Student: The target is bovine Josephin-1: MSCVPWKGDKVKSESLELPQAAPPQIYHEKQRRELCALHALNNVFQDSNAFTRETLQEIFQRLSPNTMVTPHKKSMLGNGNYDVNVIMAALQTKGYEAVWWDKRRDVGAIALTNVMGFIMNLPSSLCWGPLKLPLKRQHWICVREVGGAYYNLDSKLKMPEWIGGKSELRKFLKHHLRGKNCELLLVVPEEVEAHQSWRADV

The starting minibinder is: MSSDELEQLARRKLRSLIYSIVPDKERARFLFRVMMYSVGRIPKSEEELEEVLKIAKELAEIFRRN

Predicted complex (target, then binder):
């Protein structure tokens, strides 16, 4: 399993406690291996029309007038930050902001009711059919609440992966943040970012 | 200075610097958010904050001209 969804910490007993109900209507943008940042954005908004490759390029060019600044070696804006900058630009046009989560903090300090969703950057094995290549690359995924439960909406999955309620979400986040080169962005309304009400601690 | 106190200081200084230079509010906010992301990912000291502010000023001048 080349890009393994979280399965290690899921508690079966909690899923057994849920009443039988029709699954919520979930938009899950699934595409092959390209533009995972685009897919994470559309999945977090639950809208296939939120962004296209072309609209992301237009937004980024307008907000960042010199592409040399973004990809060059000025320490904070090197090539590794291009996708993050595009994500931040896109969210801004929708009245949202990306807040970088400090991995040293306990994920219990996230004020979940003020967070619309999560975008994570995780290492992922390259795959060519069933073949798992020896190289790793970074992959963007979306996690958000739909219909009262949290789901992993990773565009590489065949279907959304149920996570559970808030407790299961925090376990999921903690698990995936233990790894090297793992990052978490909180997607919050701009007023939540301005007041820093995305955090419950001080 | 604690990490939280340094981050809040960085937030105040970056906002003041960038918005004073970049007239387009939308572009100023974008640059501010990009610089705050950089602060959150790099080990922090007052010396590193000073470097971040130098870079932010250079970028803000580029944003102003464009």
């Amino acid at each position: 399993m080349s890009c393994v969804p979280w399965k290690g910490d899921k508690v079966k007993s909690e899923s057994l406690e849920l009443p039988q109900a029709a699954p919520p209507q979930i938009y899950h943008e699934k595409q092959r291996r390209e533009l995972c940042a685009l897919h994470a954005l559309n999945n977090v908004f639950q809208d296939s029309n939120a962004f296209t490759r072309e609209t992301l390029q237009e937004i980024f060019q307008r907000l960042s007038p010199n592409t040399m600044v973004t990809p060059h070696k000025k320490s904070m804006l090197g090539n590794g930050n291009y996708d993050v900058n595009v994500i931040m630009a896109a969210l801004q046009t929708k009245g949202y902001e990306a807040v970088w989560w400090d991995k040293r903090r306990d994920v219990g300090a996230i004020a979940l009711t003020n967070v619309m969703g999560f975008i994570m950057n995780l290492p992922s094995s390259l795959c060519w059919g069933p073949l798992k290549l020896p190289l790793k690359r970074q992959h963007w995924i979306c996690v958000r609440e739909v219909g009262g439960a949290y789901y992993n909406l990773d565009s590489k999955l065949k279907m959304p992966e149920w996570i559970g309620g808030k407790s299961e979400l925090r376990k999921f986040l903690k698990h995936h943040l233990r790894g090297k080169n793992c990052e978490l962005l909180l997607v919050v309304p701009e007023e939540v970012e301005a007041h820093q009400s995305w955090r419950a601690d001080v | 200075m604690s990490s939280d106190e340094l981050e809040q200081l960085a937030r105040r200084k970056l906002r003041s610097l960038i918005y004073s230079i970049v007239p387009d509010k939308e572009r100023a906010r974008f640059l501010f958010r990009v610089m705050m992301y950089s602060v959150g990912r790099i080990p922090k000291s007052e010396e590193e904050l000073e470097e971040v502010l130098k870079i932010a000023k250079e970028l803000a001048e580029i944003f102003r001209r464009n």

All structures here are computed, so every effect on binding is a prediction rather than a measurement.

What does the binder mutation G40R do?

Tutor: It is predicted to be neutral, so the starting sequence remains the working design. G40, in helix 2, only grazes target W100. Arginine rests against W100 and hydrogen-bonds to its backbone, but also brings a positive charge near target R105, which may cancel the benefit.

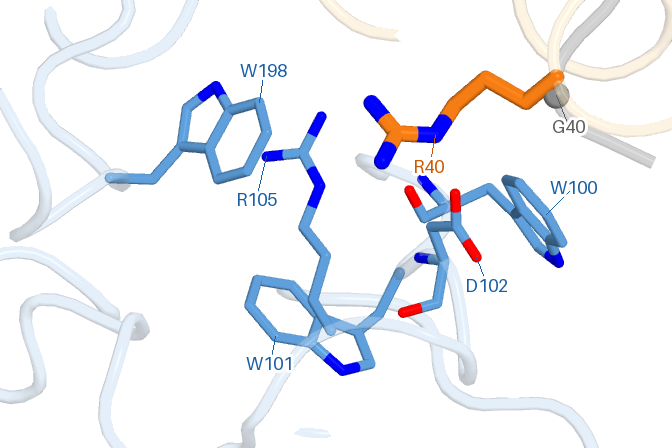
G40R near target W100, D102 and R105, with the old side chain gray, the new one orange and target residues blue. Throughout, dashed lines are the polar contacts of just the one model drawn; the text counts only contacts that most of the models share.

Student: What about S3F, in helix 1?

Tutor: That is a predicted gain, and it joins the working design. Serine has no lasting contact, whereas phenylalanine lies against target D102 and R104. Even charged side chains have nonpolar carbons, and covering them probably helps. Binder Y37 also gains a hydrogen bond to target E183.

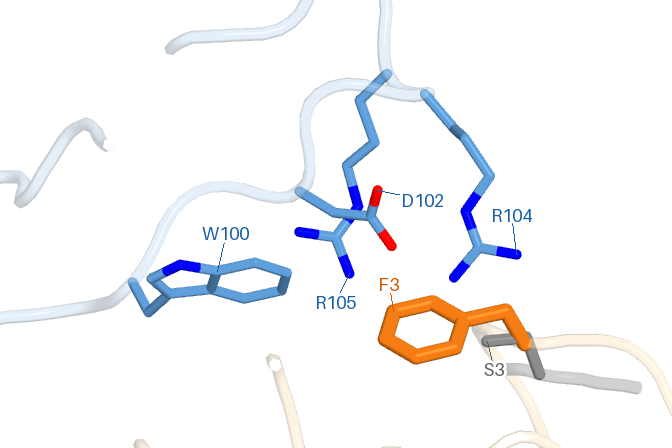
S3F beside target D102 and R104.

Student: How does V34Y fare in helix 2?

Tutor: It ranks far lower, so valine stays. Valine sits against target M88. Tyrosine instead meets target M68, H72 and N85, hydrogen-bonding to H72, and the binder shifts. The ring seems too bulky for the original fit, despite its new contacts.

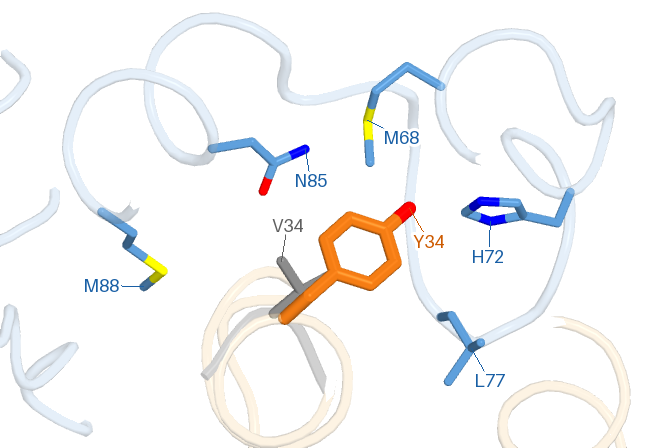
V34Y among target M68, H72, N85 and M88.

Student: And F3K?

Tutor: A predicted loss, so F3 is kept. Lysine forms a salt bridge with target D102 and still touches target R104, but now puts two positive charges together. Binder E7 also loses its salt bridge to target R105. An uncharged ring may suit this patch of mixed charges better.

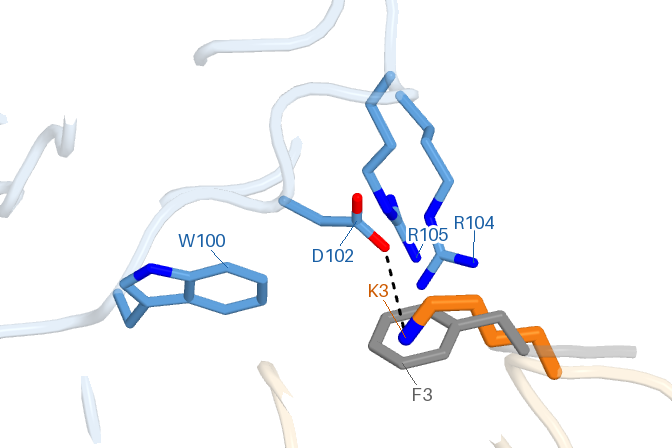
F3K with target D102, R104 and R105.

Student: What happens with S38E, V39F and R41K in helix 2, plus I42N in the following loop?

Tutor: This mutant ranks higher, and all four mutations carry forward. Where S38 only brushes target M76, glutamate lies against it and hydrogen-bonds to target N81. K41 gives up arginine's salt bridge to target E183, but stays on W100 and also bonds to N81. Positions 39 and 42 have no persistent contact before or after. The bonds to N81 may explain the gain, though no single mutation can be credited.

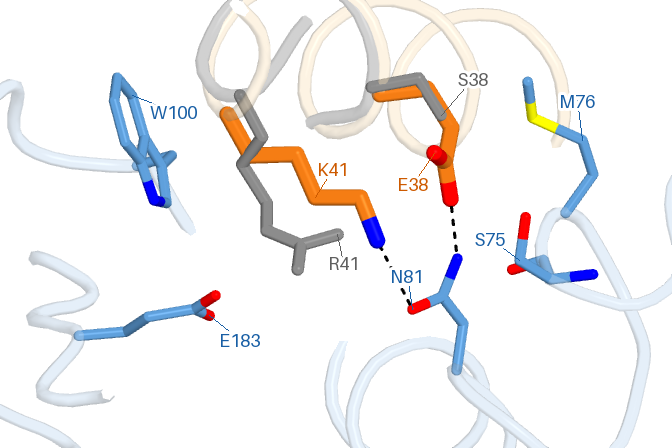
R41K and S38E with target M76, N81, W100 and E183.

Student: What does F63W do in helix 3?

Tutor: The ranking hardly moves, and F63 stays. Both rings contact target S64 and P65, and tryptophan also reaches target L63. Elsewhere, binder R29 trades a salt bridge with target E190 for one with E193. The smaller ring appears sufficient.

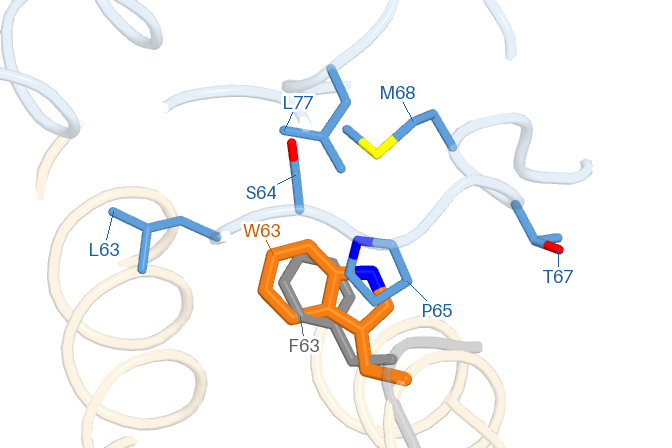
F63W beside target L63, S64 and P65.

Student: How about E7D, Q8E, G40R and P43K together?

Tutor: They are predicted to be neutral overall, and none is kept. In helix 1, position 7 loses its salt bridge to target R105, and position 8 its hydrogen bond to target Q196. R40 adds contact with target W100, while K43, in the loop, newly touches target R104 despite their like charges. These changes may offset one another.

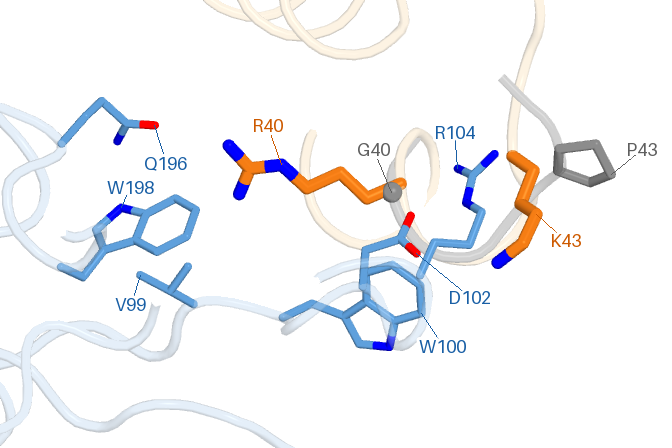
G40R and P43K near target W100 and R104.

Student: And F3T with R27I, R33N and V34H?

Tutor: That is a large predicted loss, and the working design stands. The mutant has no reliable placement on the target, so only the old contacts can guide us. F3 covers target D102, R104 and R105. In helix 2, R27 hydrogen-bonds to the backbone of target R62, R33 pairs with target E193 and bonds to the A98 backbone, and V34 touches target N85. Disturbing them all at once may be too much, but the blame cannot be divided.

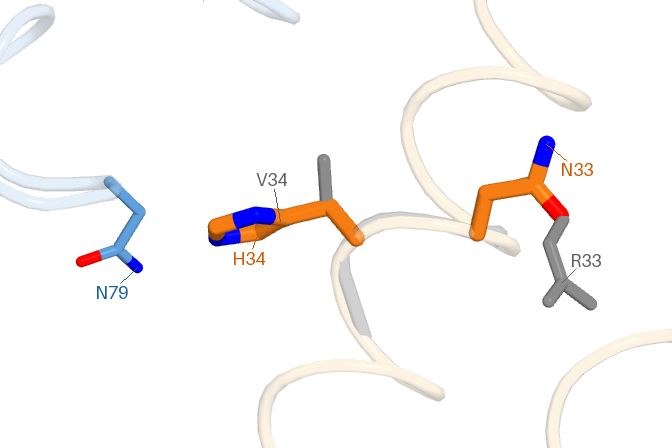
R33N and V34H near target N79, with the working design overlaid on the mutant's pose.

Student: What about R33K alone?

Tutor: It ranks about level, so R33 remains. Lysine reproduces the contact with target E97, the bond to the A98 backbone and the salt bridge with E193. This suggests that either long, positive side chain can serve here.

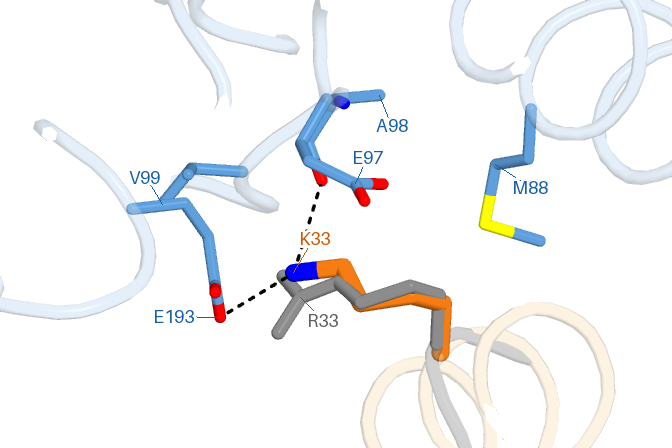
R33K with target E97, A98 and E193.

Student: And E7D by itself?

Tutor: No real change is predicted, and E7 stays. Aspartate is one carbon shorter, yet in this mutant it still forms the salt bridge with target R105.

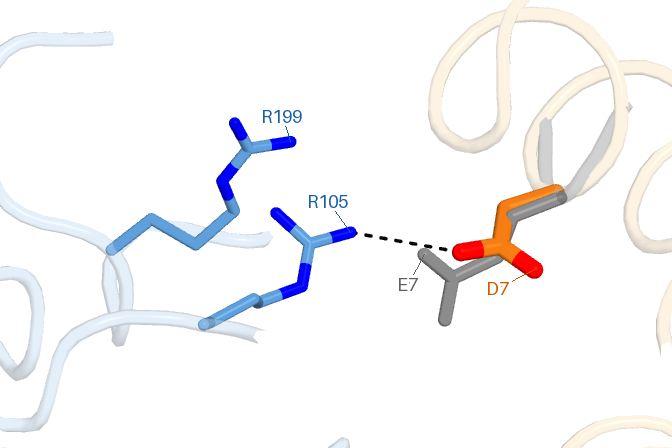
E7D beside target R105 and R199.

Student: What comes of combining F3D, E7D, R27V and E58N?

Tutor: The set is predicted to be strongly deleterious and is dropped. How this mutant sits on the target is uncertain. E7D is tolerated alone, and E58, in helix 3, only skims target H72. Suspicion therefore falls on losing F3's ring and R27's contacts with target R62 and L63. Both mutants that lack a reliable placement alter positions 3 and 27, though neither isolates them.

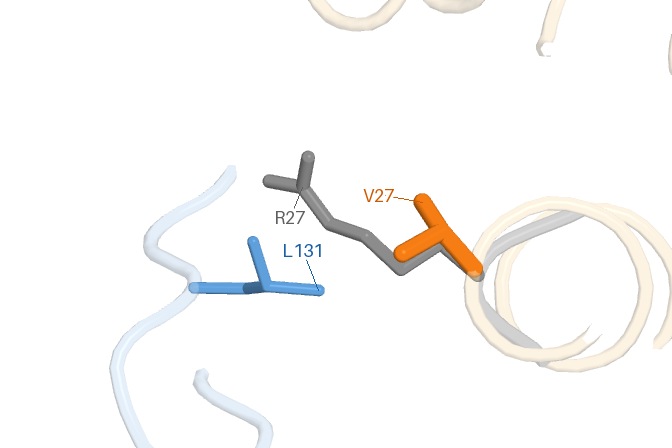
R27V near target L131, with the working design overlaid on the mutant's pose.

Student: How do F3S, R12E, S16K and F39V fare?

Tutor: Together they rank about the same and are not adopted. Serine keeps only a glancing contact with target R104, and binder E7 loses its salt bridge to target R105. Positions 12 and 16 in helix 1, like 39, make no sustained contact either way. Given the earlier gain from S3F, the other mutations may compensate, but the contacts do not show how.

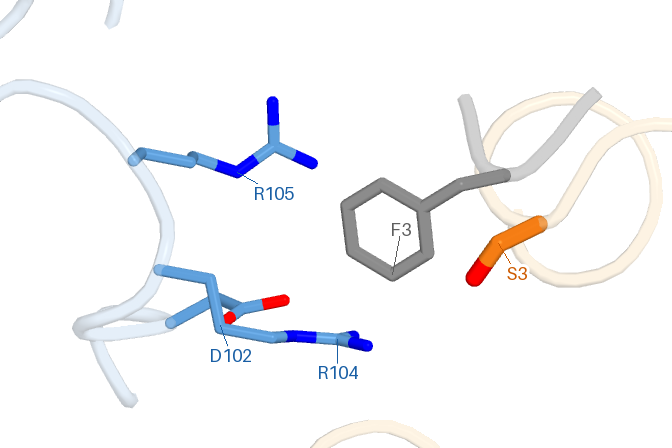
F3S with target D102, R104 and R105.

Student: What does I21E do in helix 1?

Tutor: It gives a slight predicted gain and enters the working design. Neither isoleucine nor glutamate consistently touches the target, so direct contacts do not explain it. Elsewhere, binder E38 gains contact with target L77, and binder L59 with target T70, so the effect may be indirect.

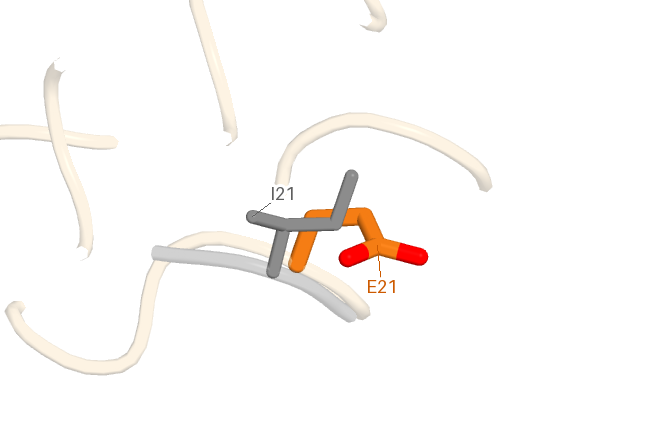
I21E, with no target residue close enough to draw.

Student: And E26D, in helix 2?

Tutor: It is predicted to be neutral, and E26 is retained. Glutamate forms a salt bridge with target R62 and leans on L63, while the shorter aspartate only brushes target L63 and Q92. That bridge seems dispensable, though new contacts from binder F30 and V34 to target L77 may make up for it.

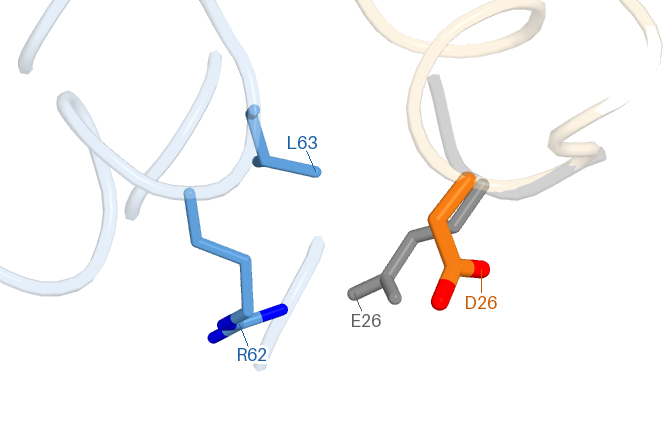
E26D beside target R62 and L63.

Student: What about R29Q, N42V, K54S and I62Y?

Tutor: The ranking is essentially unchanged, so the working design stays. In helix 2, Q29 replaces arginine's salt bridges to target E97 and E190 with hydrogen bonds. Loop position 42 loses a faint contact with target M76. In helix 3, S54 loses target H72, while Y62 extends beyond target P65 to T70, P71 and H72. Broader packing may balance the lost charge pairs.

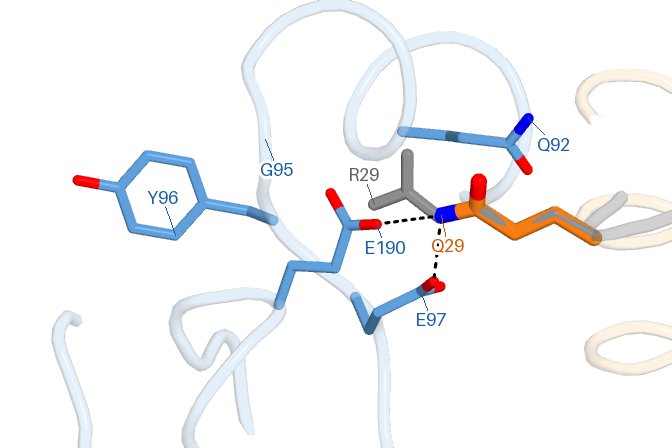
R29Q with target Q92, E97 and E190.

Student: Which design ranks highest overall?

Tutor: The one carrying S3F, I21E, S38E, V39F, R41K and I42N. It ranks far higher than the start, and its interface is predicted with confidence: MSFDELEQLARRKLRSLIYSEVPDKERARFLFRVMMYEFGKNPKSEEELEEVLKIAKELAEIFRRN

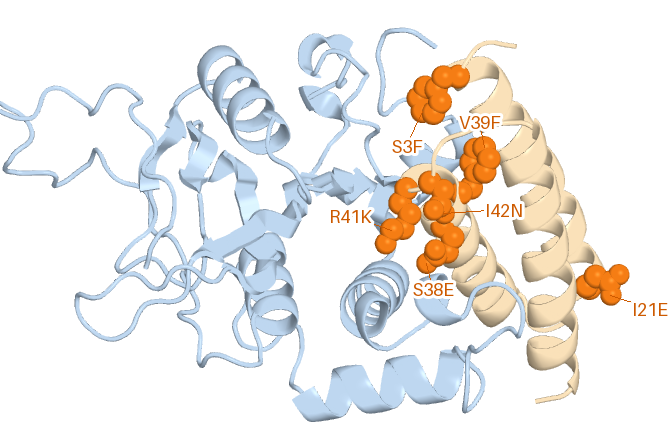
The final complex, with the target pale blue, the binder pale orange and side chains that differ from the start as orange spheres.

Student: What does this target want from a binder?

Tutor: The predictions favor a nonpolar center on helix 2. Aromatic F30 lies among target F60, L63 and M68, compact V34 meets target M68 and M88, and Y37 covers target V84, M88 and W100. Helix 3 extends this surface, with L59 on target L77 and a ring at 63 on target P65.

Around that center, the favored design has polar partners: R27 for the backbone of target R62 and L63, a long positive side chain at 33 for target E193, hydrogen-bond donors at 29 for target E97 and E190, and E38 for target N81. Positions 27, 29 and 38 are only varied in groups, so their individual worth is less certain. On helix 1, phenylalanine at 3 suits the patch around target D102, while acidic residues at 4 and 7 face target R105 and R199.

The predictions argue against a bulky ring at 34, lysine at 3, and replacing several contact residues that include F3 and R27. They are largely indifferent to shorter acids at 7 or 26, and to the extra contacts from arginine at 40 or tryptophan at 63.